# Designing a minibinder against a CutC homolog

An exposed β-strand poses a particular chemical problem: its backbone needs hydrogen-bond partners, while the side chains around it dictate which partner will fit. In this target, the copper homeostasis protein CutC homolog from Strongyloidea, such a strand lay beside a helix bearing both nonpolar and positively charged residues.

Target sequence: MSWIIPFSSTGALDVASCERLIQSARPAPCTLHRAFDFVKDWKATVEEAIKLGFKTILTSGQAATAMDGVTRLKKIHKEADNKINILVGSGVTSKTLPVLLSDTGCSWFHGSASVPVQPKSARNGFTVGSHDTNVQRVTDKEEVGRMKDQLRAYFGSRPIVTPYY

Starting minibinder, 66 residues: MKYRLKLVSFIFFRMKDGRLGSIEKYEVFNEKNKFVGYLFLIDIDGRREAVFISAETGKTYTFNLN

In silico complex, binder last:
């Protein structure tokens, strides 16, 4: 019996589409969605998700972005004890991924190809949605490539399951 | 004819056995700019697959890209 995450949000469509894809090609993991970021007792919720057979939790570390949630993400990763995947989301880019890799211990990362265009009048405090007319759209393929390279460099230099190191 | 792909999101991961993987999700549009489905590109340790899900029928089509 497979379980689909009972909670969804705007990001749920993207994650659910990936889960459906995995289900059609391989045994499907169940993912506990971003509703996790709003629960009061995250530690109990991780343990219950494991008991219920969820395979993945999508989380920003209960913060606005993954970078803001680095400390909590590290704790969530430790609580998961490799029994459930912690899928890190919100603000995952080639600029943030190296820190997320080194500081959280997590190994699953979700990102959006859309990046905000900053207007000059609000360059410090206003963000608009992604548009086809900006240079960042051309670099989205290069950005994905950069992040793939960052992952290969990080994990290629680290032994699998080395206890200390 | 020609289809337009719009990259929407991606997942990068390391599997428990150490294999590295990625899944890229694209929205697919035809020449008239009508949304026709999702394309997922899966790469696990250099083994590449594509999966298309038709918006019209919901049917899933899988392609080996190696």
């Amino acid at each position: 019996m497979s379980w689909i995450i009972p909670f969804s949000s705007t990001g749920a469509l993207d994650v659910a589409s990936c889960e459906r894809l995995i289900q059609s090609a391989r045994p499907a993991p169940c993912t506990l969605h971003r509703a996790f970021d709003f629960v009061k007792d995250w530690k109990a919720t991780v343990e219950e998700a494991i008991k219920l057979g969820f395979k993945t939790i999508l989380t920003s570390g209960q913060a606005a972005t993954a970078m803001d949630g680095v400390t909590r993400l590290k704790k969530i990763h430790k609580e998961a004890d490799n029994k459930i995947n912690i899928l890190v989301g919100s603000g995952v880019t080639s600029k943030t991924l190296p820190v997320l890799l080194s500081d959280t211990g997590c190994s699953w990362f979700h990102g959006s190809a859309s990046v905000p265009v900053q207007p000059k009048s609000a360059r410090n405090g206003f963000t608009v949605g992604s548009h086809d007319t900006n240079v960042q759209r051309v670099t989205d393929k290069e950005e994905v490539g950069r992040m793939k390279d960052q992952l290969r460099a990080y994990f290629g230099s680290r032994p699998i399951v080395t206890p200390y190191y | 004819m020609k289809y337009r792909l719009k990259l929407v999101s991606f997942i990068f991961f390391r599997m428990k056995d150490g294999r590295l993987g990625s899944i890229e999700k694209y929205e697919v549009f035809n020449e008239k700019n009508k949304f026709v489905g999702y394309l997922f590109l899966i790469d696990i340790d250099g083994r590449r697959e594509a999966v298309f899900i038709s918006a019209e029928t919901g049917k899933t089509y899988t392609f080996n890209l190696n």

All structures and binding outcomes described here were predicted by computation, and none was measured.

In the starting model, the binder's first strand paired with the target's. Binder residues Val8, Phe10, Phe12 and Arg14 made backbone hydrogen bonds to target Ala113, Gly111, Phe109 and Ser107, respectively. The last three of those binder residues faced the target helix spanning Val144 to Phe155, as did Leu20 and Glu24 from the second strand. Each trial mutated the current lead, the best binder up to that point.

Trial 1. The Val8→Lys, Gly18→Pro variant was predicted to perform far worse than the starting design, which remained the lead. Val8 had bonded to target Ala113, while Gly18 had no lasting contact. The variant could not be placed reliably on the target. Proline may have distorted the second strand, or lysine may have suited the first poorly.

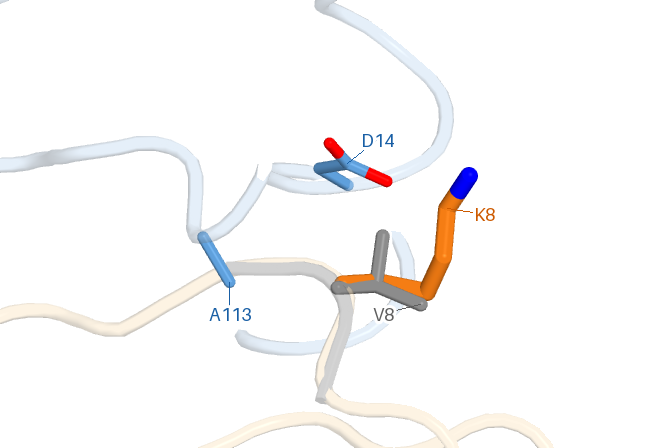
Val8→Lys, laid onto the earlier design's pose near target Asp14 and Ala113, with the old side chain gray, the new one orange and target residues blue. Dashes in these pictures mark polar contacts in a single prediction; a bond that most other predictions lack is treated as absent in the text.

Trial 2. Carrying Phe13→Met and Glu49→Met, the binder was expected to attach about as firmly as the current lead, and neither mutation was kept. Met13 rested against target Trp108 as phenylalanine had, suggesting that a ring was not essential. Met49 reached target Leu13 and Cys18, but the added contacts brought no clear benefit.

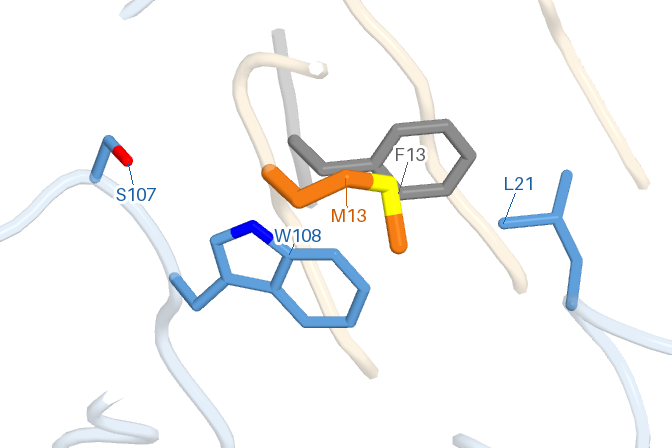
Phe13→Met beside target Leu21, Ser107 and Trp108.

Trial 3. With Phe10→Tyr and Phe40→Tyr, the modelled interaction was stronger, and this variant became the current lead. Tyr10 kept the backbone bond to target Gly111 and the packing against Val144 and Met147, and added Ser112. Tyrosine's hydroxyl may suit the polar rim of this nonpolar patch. Tyr40 made no steady contact, but the binder shifted, bringing its Leu7 onto target Asp140, so an indirect contribution remained possible.

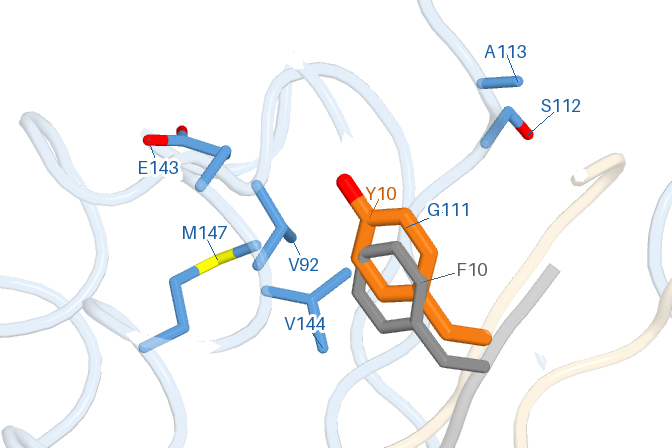
Phe10→Tyr among target Gly111, Ser112, Val144 and Met147.

Trial 4. The Leu7→Met, Ser9→Val, Arg14→Ile variant performed far worse in prediction and was dropped. In the lead, Leu7 met target Asp140, Ser9 grazed the target strand, and Arg14 lay against target Phe155. No dependable arrangement emerged for the variant, so contacts could not show which first-strand mutation did the damage.

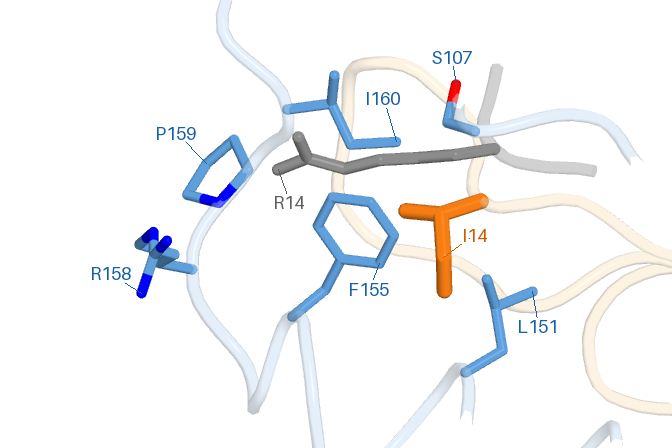
Arg14→Ile near target Ser107, Leu151 and Phe155.

Trial 5. Carrying Phe12→Tyr, Leu20→Ile and Asp43→Ser, the binder was predicted to attach far less firmly, and the lead stood. Phe12 had nestled among target Val144, Met147, Lys148 and Leu151, Leu20 had covered target Arg152 and Phe155, and Asp43 had formed a salt bridge with target Lys148. Burying a hydroxyl or removing that charge could have been costly, but the new complex was too uncertain to tell.

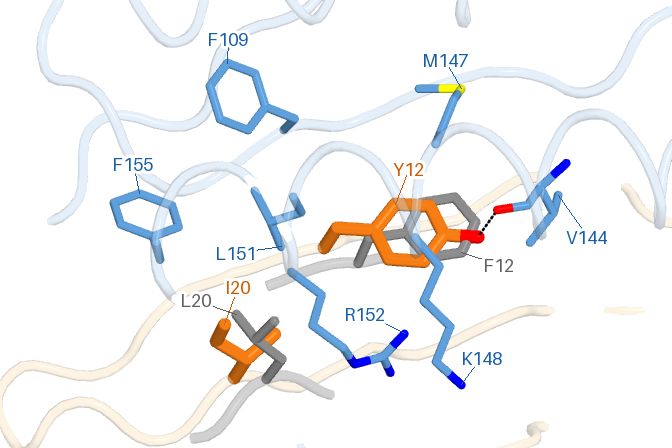
Phe12→Tyr and Leu20→Ile along target Met147, Lys148, Leu151, Arg152 and Phe155.

Trial 6. With Arg14→Tyr, Ile23→Leu and Ile42→Arg, the computed interaction was weaker than that of the current lead, which was retained. Tyr14 preserved the contacts with target Ser107 and Phe155, and position 42 stayed out of the interface. However, Leu23 lost target Ile22, Phe12 slid off target Val144, and Leu20 left target Phe155. New contacts elsewhere apparently did not compensate.

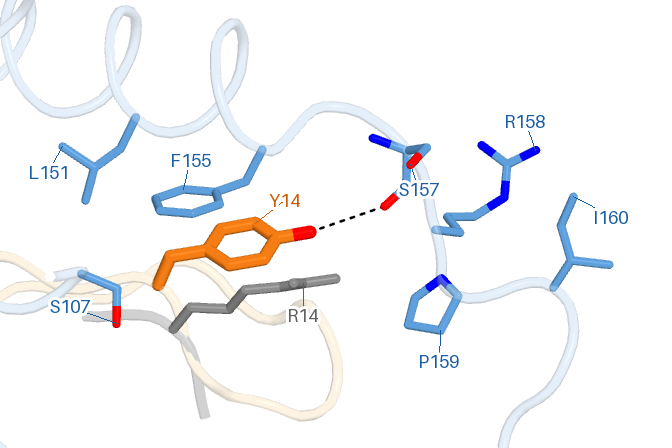
Arg14→Tyr beside target Ser107, Phe155 and Arg158.

Trial 7. The Phe12→Leu, Arg14→Lys, Ser22→Asp variant was predicted to perform better and became the current lead. Leu12 touched less of the helix than phenylalanine had, but held target Met147 and Lys148. Lys14 kept its backbone bond and its contact with target Phe155, while adding packing against target Ser107 and a hydrogen bond to Trp108. Where serine had only brushed target Lys148, Asp22 formed a salt bridge. That charge pairing was a plausible source of the gain, although no trial isolated it.

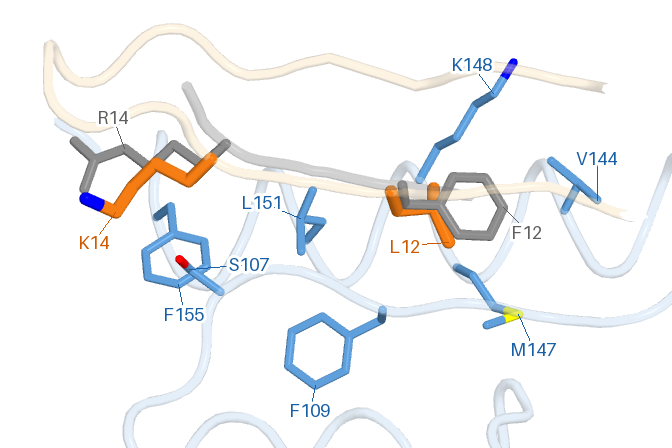
Phe12→Leu and Arg14→Lys with target Ser107, Phe109, Met147, Lys148 and Phe155.

Trial 8. Carrying Leu12→Ala and Phe13→Tyr, the binder was expected to hold far less firmly, and both mutations were discarded. Tyr13 still met target Trp108. Ala12 kept its backbone bond but exchanged target Met147 and Lys148 for Leu151 alone, so its methyl group probably left the space against the helix underfilled.

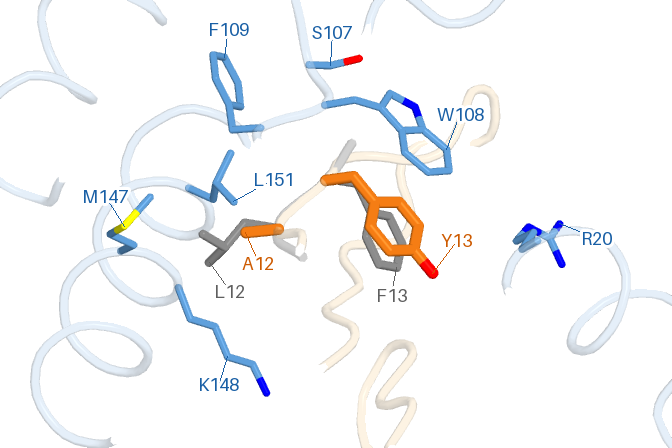
Leu12→Ala and Phe13→Tyr with target Trp108, Met147, Lys148 and Leu151.

Trial 9. With Ser9→Val and Ile11→Met, the modelled interaction was far weaker, leaving the lead unchanged. Val9, like serine, only skimmed the target strand. Met11 retained target Leu87 and Trp108 but lost His110. Branched isoleucine may have supported the strand better than flexible methionine, although Ser9→Val had also featured in the large loss of trial 4.

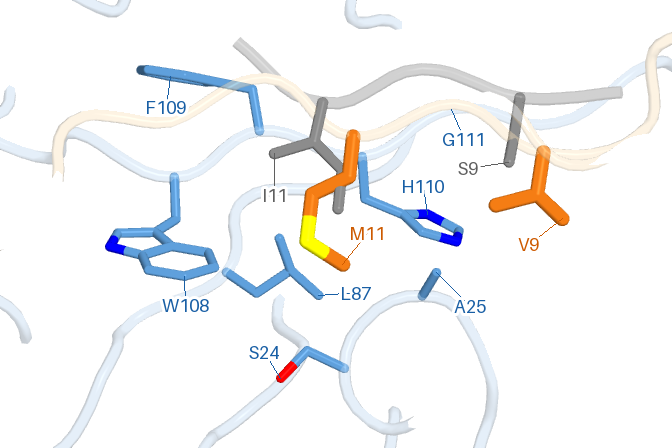
Ile11→Met and Ser9→Val near target Leu87, Trp108 and His110.

Trial 10. The Lys16→Arg, Ile53→Phe, Thr60→Ser variant was predicted to perform on par with the current lead and was not adopted. Lys16, in a loop, had hydrogen-bonded to the backbone of target Asn82, whereas arginine simply leaned on that residue. Positions 53 and 60 made no steady contact before or after. The loop's hydrogen bond therefore seemed dispensable.

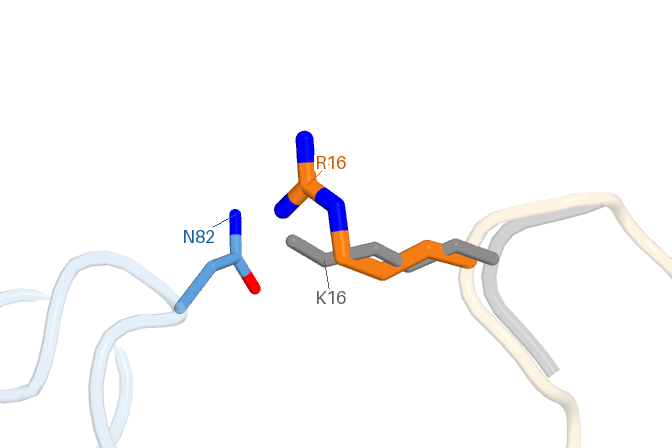
Lys16→Arg beside target Asn82.

Trial 11. Carrying Leu5→Tyr, Leu7→Phe and Phe13→Trp, the binder was computed to attach far less firmly and was set aside. Tyr5 stayed off the target, Phe7 added target Val144 to its Ala113 contact, and Trp13 remained on target Trp108. As the binder shifted, Lys14 lost its packing against target Ser107 and its bond to Trp108. The bulkier rings may have unsettled the strand.

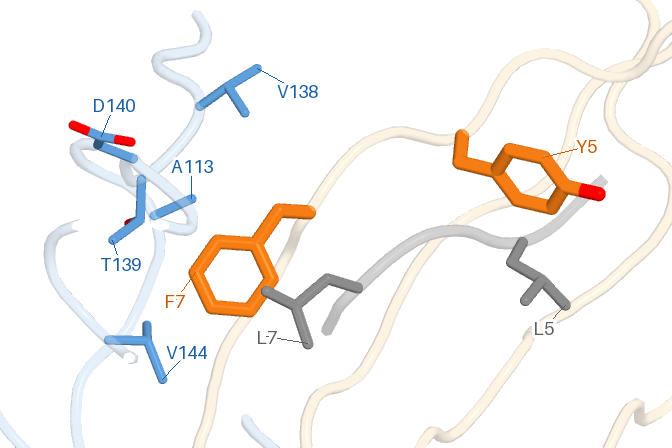
Leu7→Phe and Leu5→Tyr near target Ala113, Asp140 and Val144.

Trial 12. With Val8→Ser and Leu12→Met, the predicted interaction was weaker, and the lead stayed. Both backbone bonds survived, and Met12 added target Leu151, though Lys14 lost its packing against target Ser107. Serine's lower preference for strands or methionine's flexibility might have explained the decline.

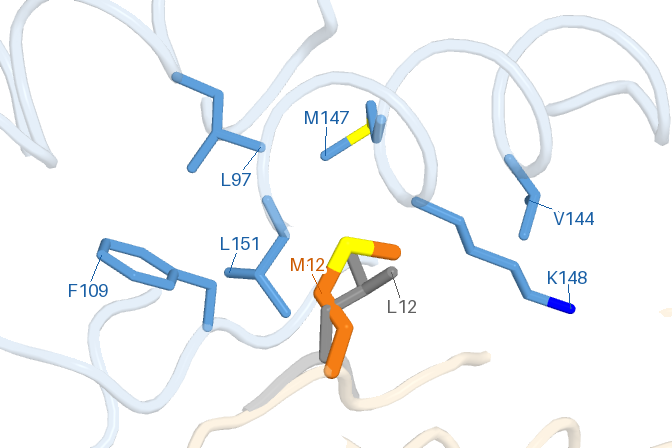
Leu12→Met among target Phe109, Met147, Lys148 and Leu151.

Trial 13. The Ile11→Pro, Lys16→Arg, Thr62→Leu variant fared far worse in prediction and was dropped. Pro11 kept target His110 but lost Leu87 and Trp108, and the binder's Val8 lost its bond to target Ala113. Arg16 still bonded to target Asn82, and position 62 remained outside the interface. Proline was the likeliest cause, since it lacks an amide hydrogen and disrupts regular strand geometry.

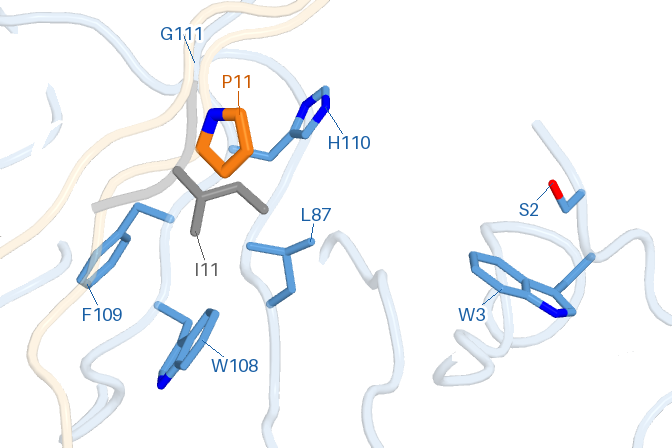
Ile11→Pro near target Leu87, Trp108 and His110.

Trial 14. Carrying Ser9→Gly and Lys25→Phe, the binder was expected to attach less firmly, and neither mutation was kept. Only faint contacts disappeared, between position 9 and target His110 and between position 25 and target Pro6. These explained little, although glycine may have made the pairing strand too flexible.

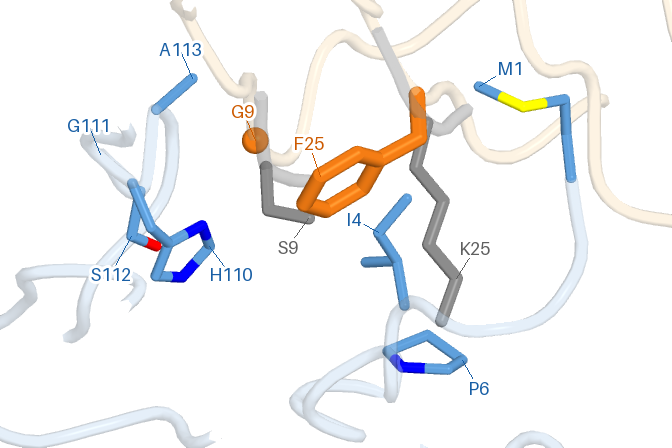
Ser9→Gly and Lys25→Phe with target Pro6, His110, Gly111 and Ser112.

Trial 15. With Leu12→Trp and Ile53→Asp, the computed interaction was far weaker, and the lead held. Trp12 spread across more of the target's strand and helix, and Asp53 gained a salt bridge to target Arg26. Meanwhile, binder residues Ile11, Lys14 and Leu20 lost their packing against target Trp108, Ser107 and Leu151, respectively. The large indole may have made its contacts by displacing its neighbours.

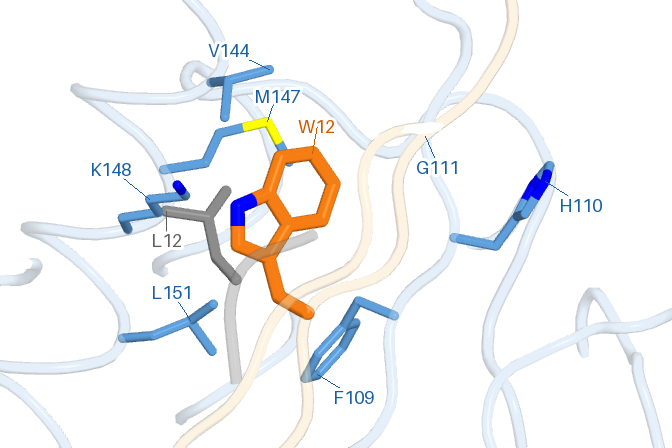
Leu12→Trp among target Phe109, Gly111, Val144, Met147, Lys148 and Leu151.

Trial 16. The Glu56→Lys, Thr60→Ile variant was predicted to perform about as well as the current lead and did not replace it. Neither the loop position nor the fifth-strand position had a steady target contact before or after, consistent with their tolerance of change.

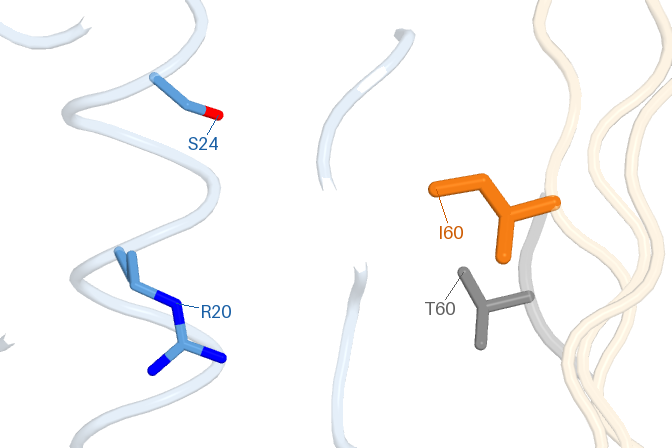
Thr60→Ile with target Arg20 and Ser24.

Trial 17. Carrying Glu24→Ile and Phe29→Tyr, the binder was predicted to attach more firmly and became the lead. Position 24 gave up a salt bridge with target Lys148 for a glancing contact with Val144, while position 29 stayed off the target. The binder shifted, and its Ile23 gained target Ile5. With Asp22 already pairing with that lysine, a strand-favoring isoleucine may have been more useful than a second acid, though Tyr29 could also have contributed.

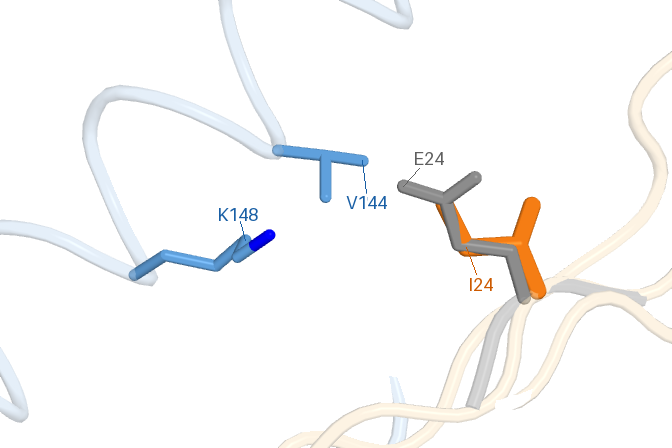
Glu24→Ile near target Val144 and Lys148.

The design from trial 17 was the best overall, with a confidently modelled interface and predicted binding far better than that of the start. It carried Phe10→Tyr, Phe12→Leu, Arg14→Lys, Ser22→Asp, Glu24→Ile, Phe29→Tyr and Phe40→Tyr.

Final sequence: MKYRLKLVSYILFKMKDGRLGDIIKYEVYNEKNKFVGYLYLIDIDGRREAVFISAETGKTYTFNLN

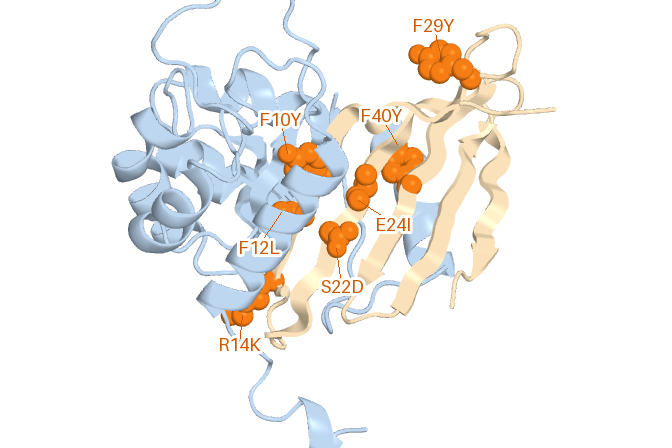
The final complex, with the target pale blue, the binder pale orange and side chains that differ from the start as orange spheres.

The predictions favored a regular first strand, with binder positions 8, 10, 12 and 14 bonded to the target backbone. Toward the target helix, they favored tyrosine at 10, medium-sized nonpolar leucine at 12 and lysine at 14, supported by Leu20 against target Arg152 and Phe155 and an acid at 22 facing target Lys148. On the strand's other face, they favored isoleucine at 11 against target Leu87 and Trp108, with phenylalanine or methionine at 13.

They disfavored variants with proline or glycine in the pairing strand, replacements of Val8 or Ser9, several enlarged side chains along that strand, or alanine, methionine, tyrosine or tryptophan at 12. Because mutations always came in groups, these preferences remained inferences. Extra contacts alone were a poor guide, and the favored designs were those that kept the paired strand and its neighbouring side chains seated together.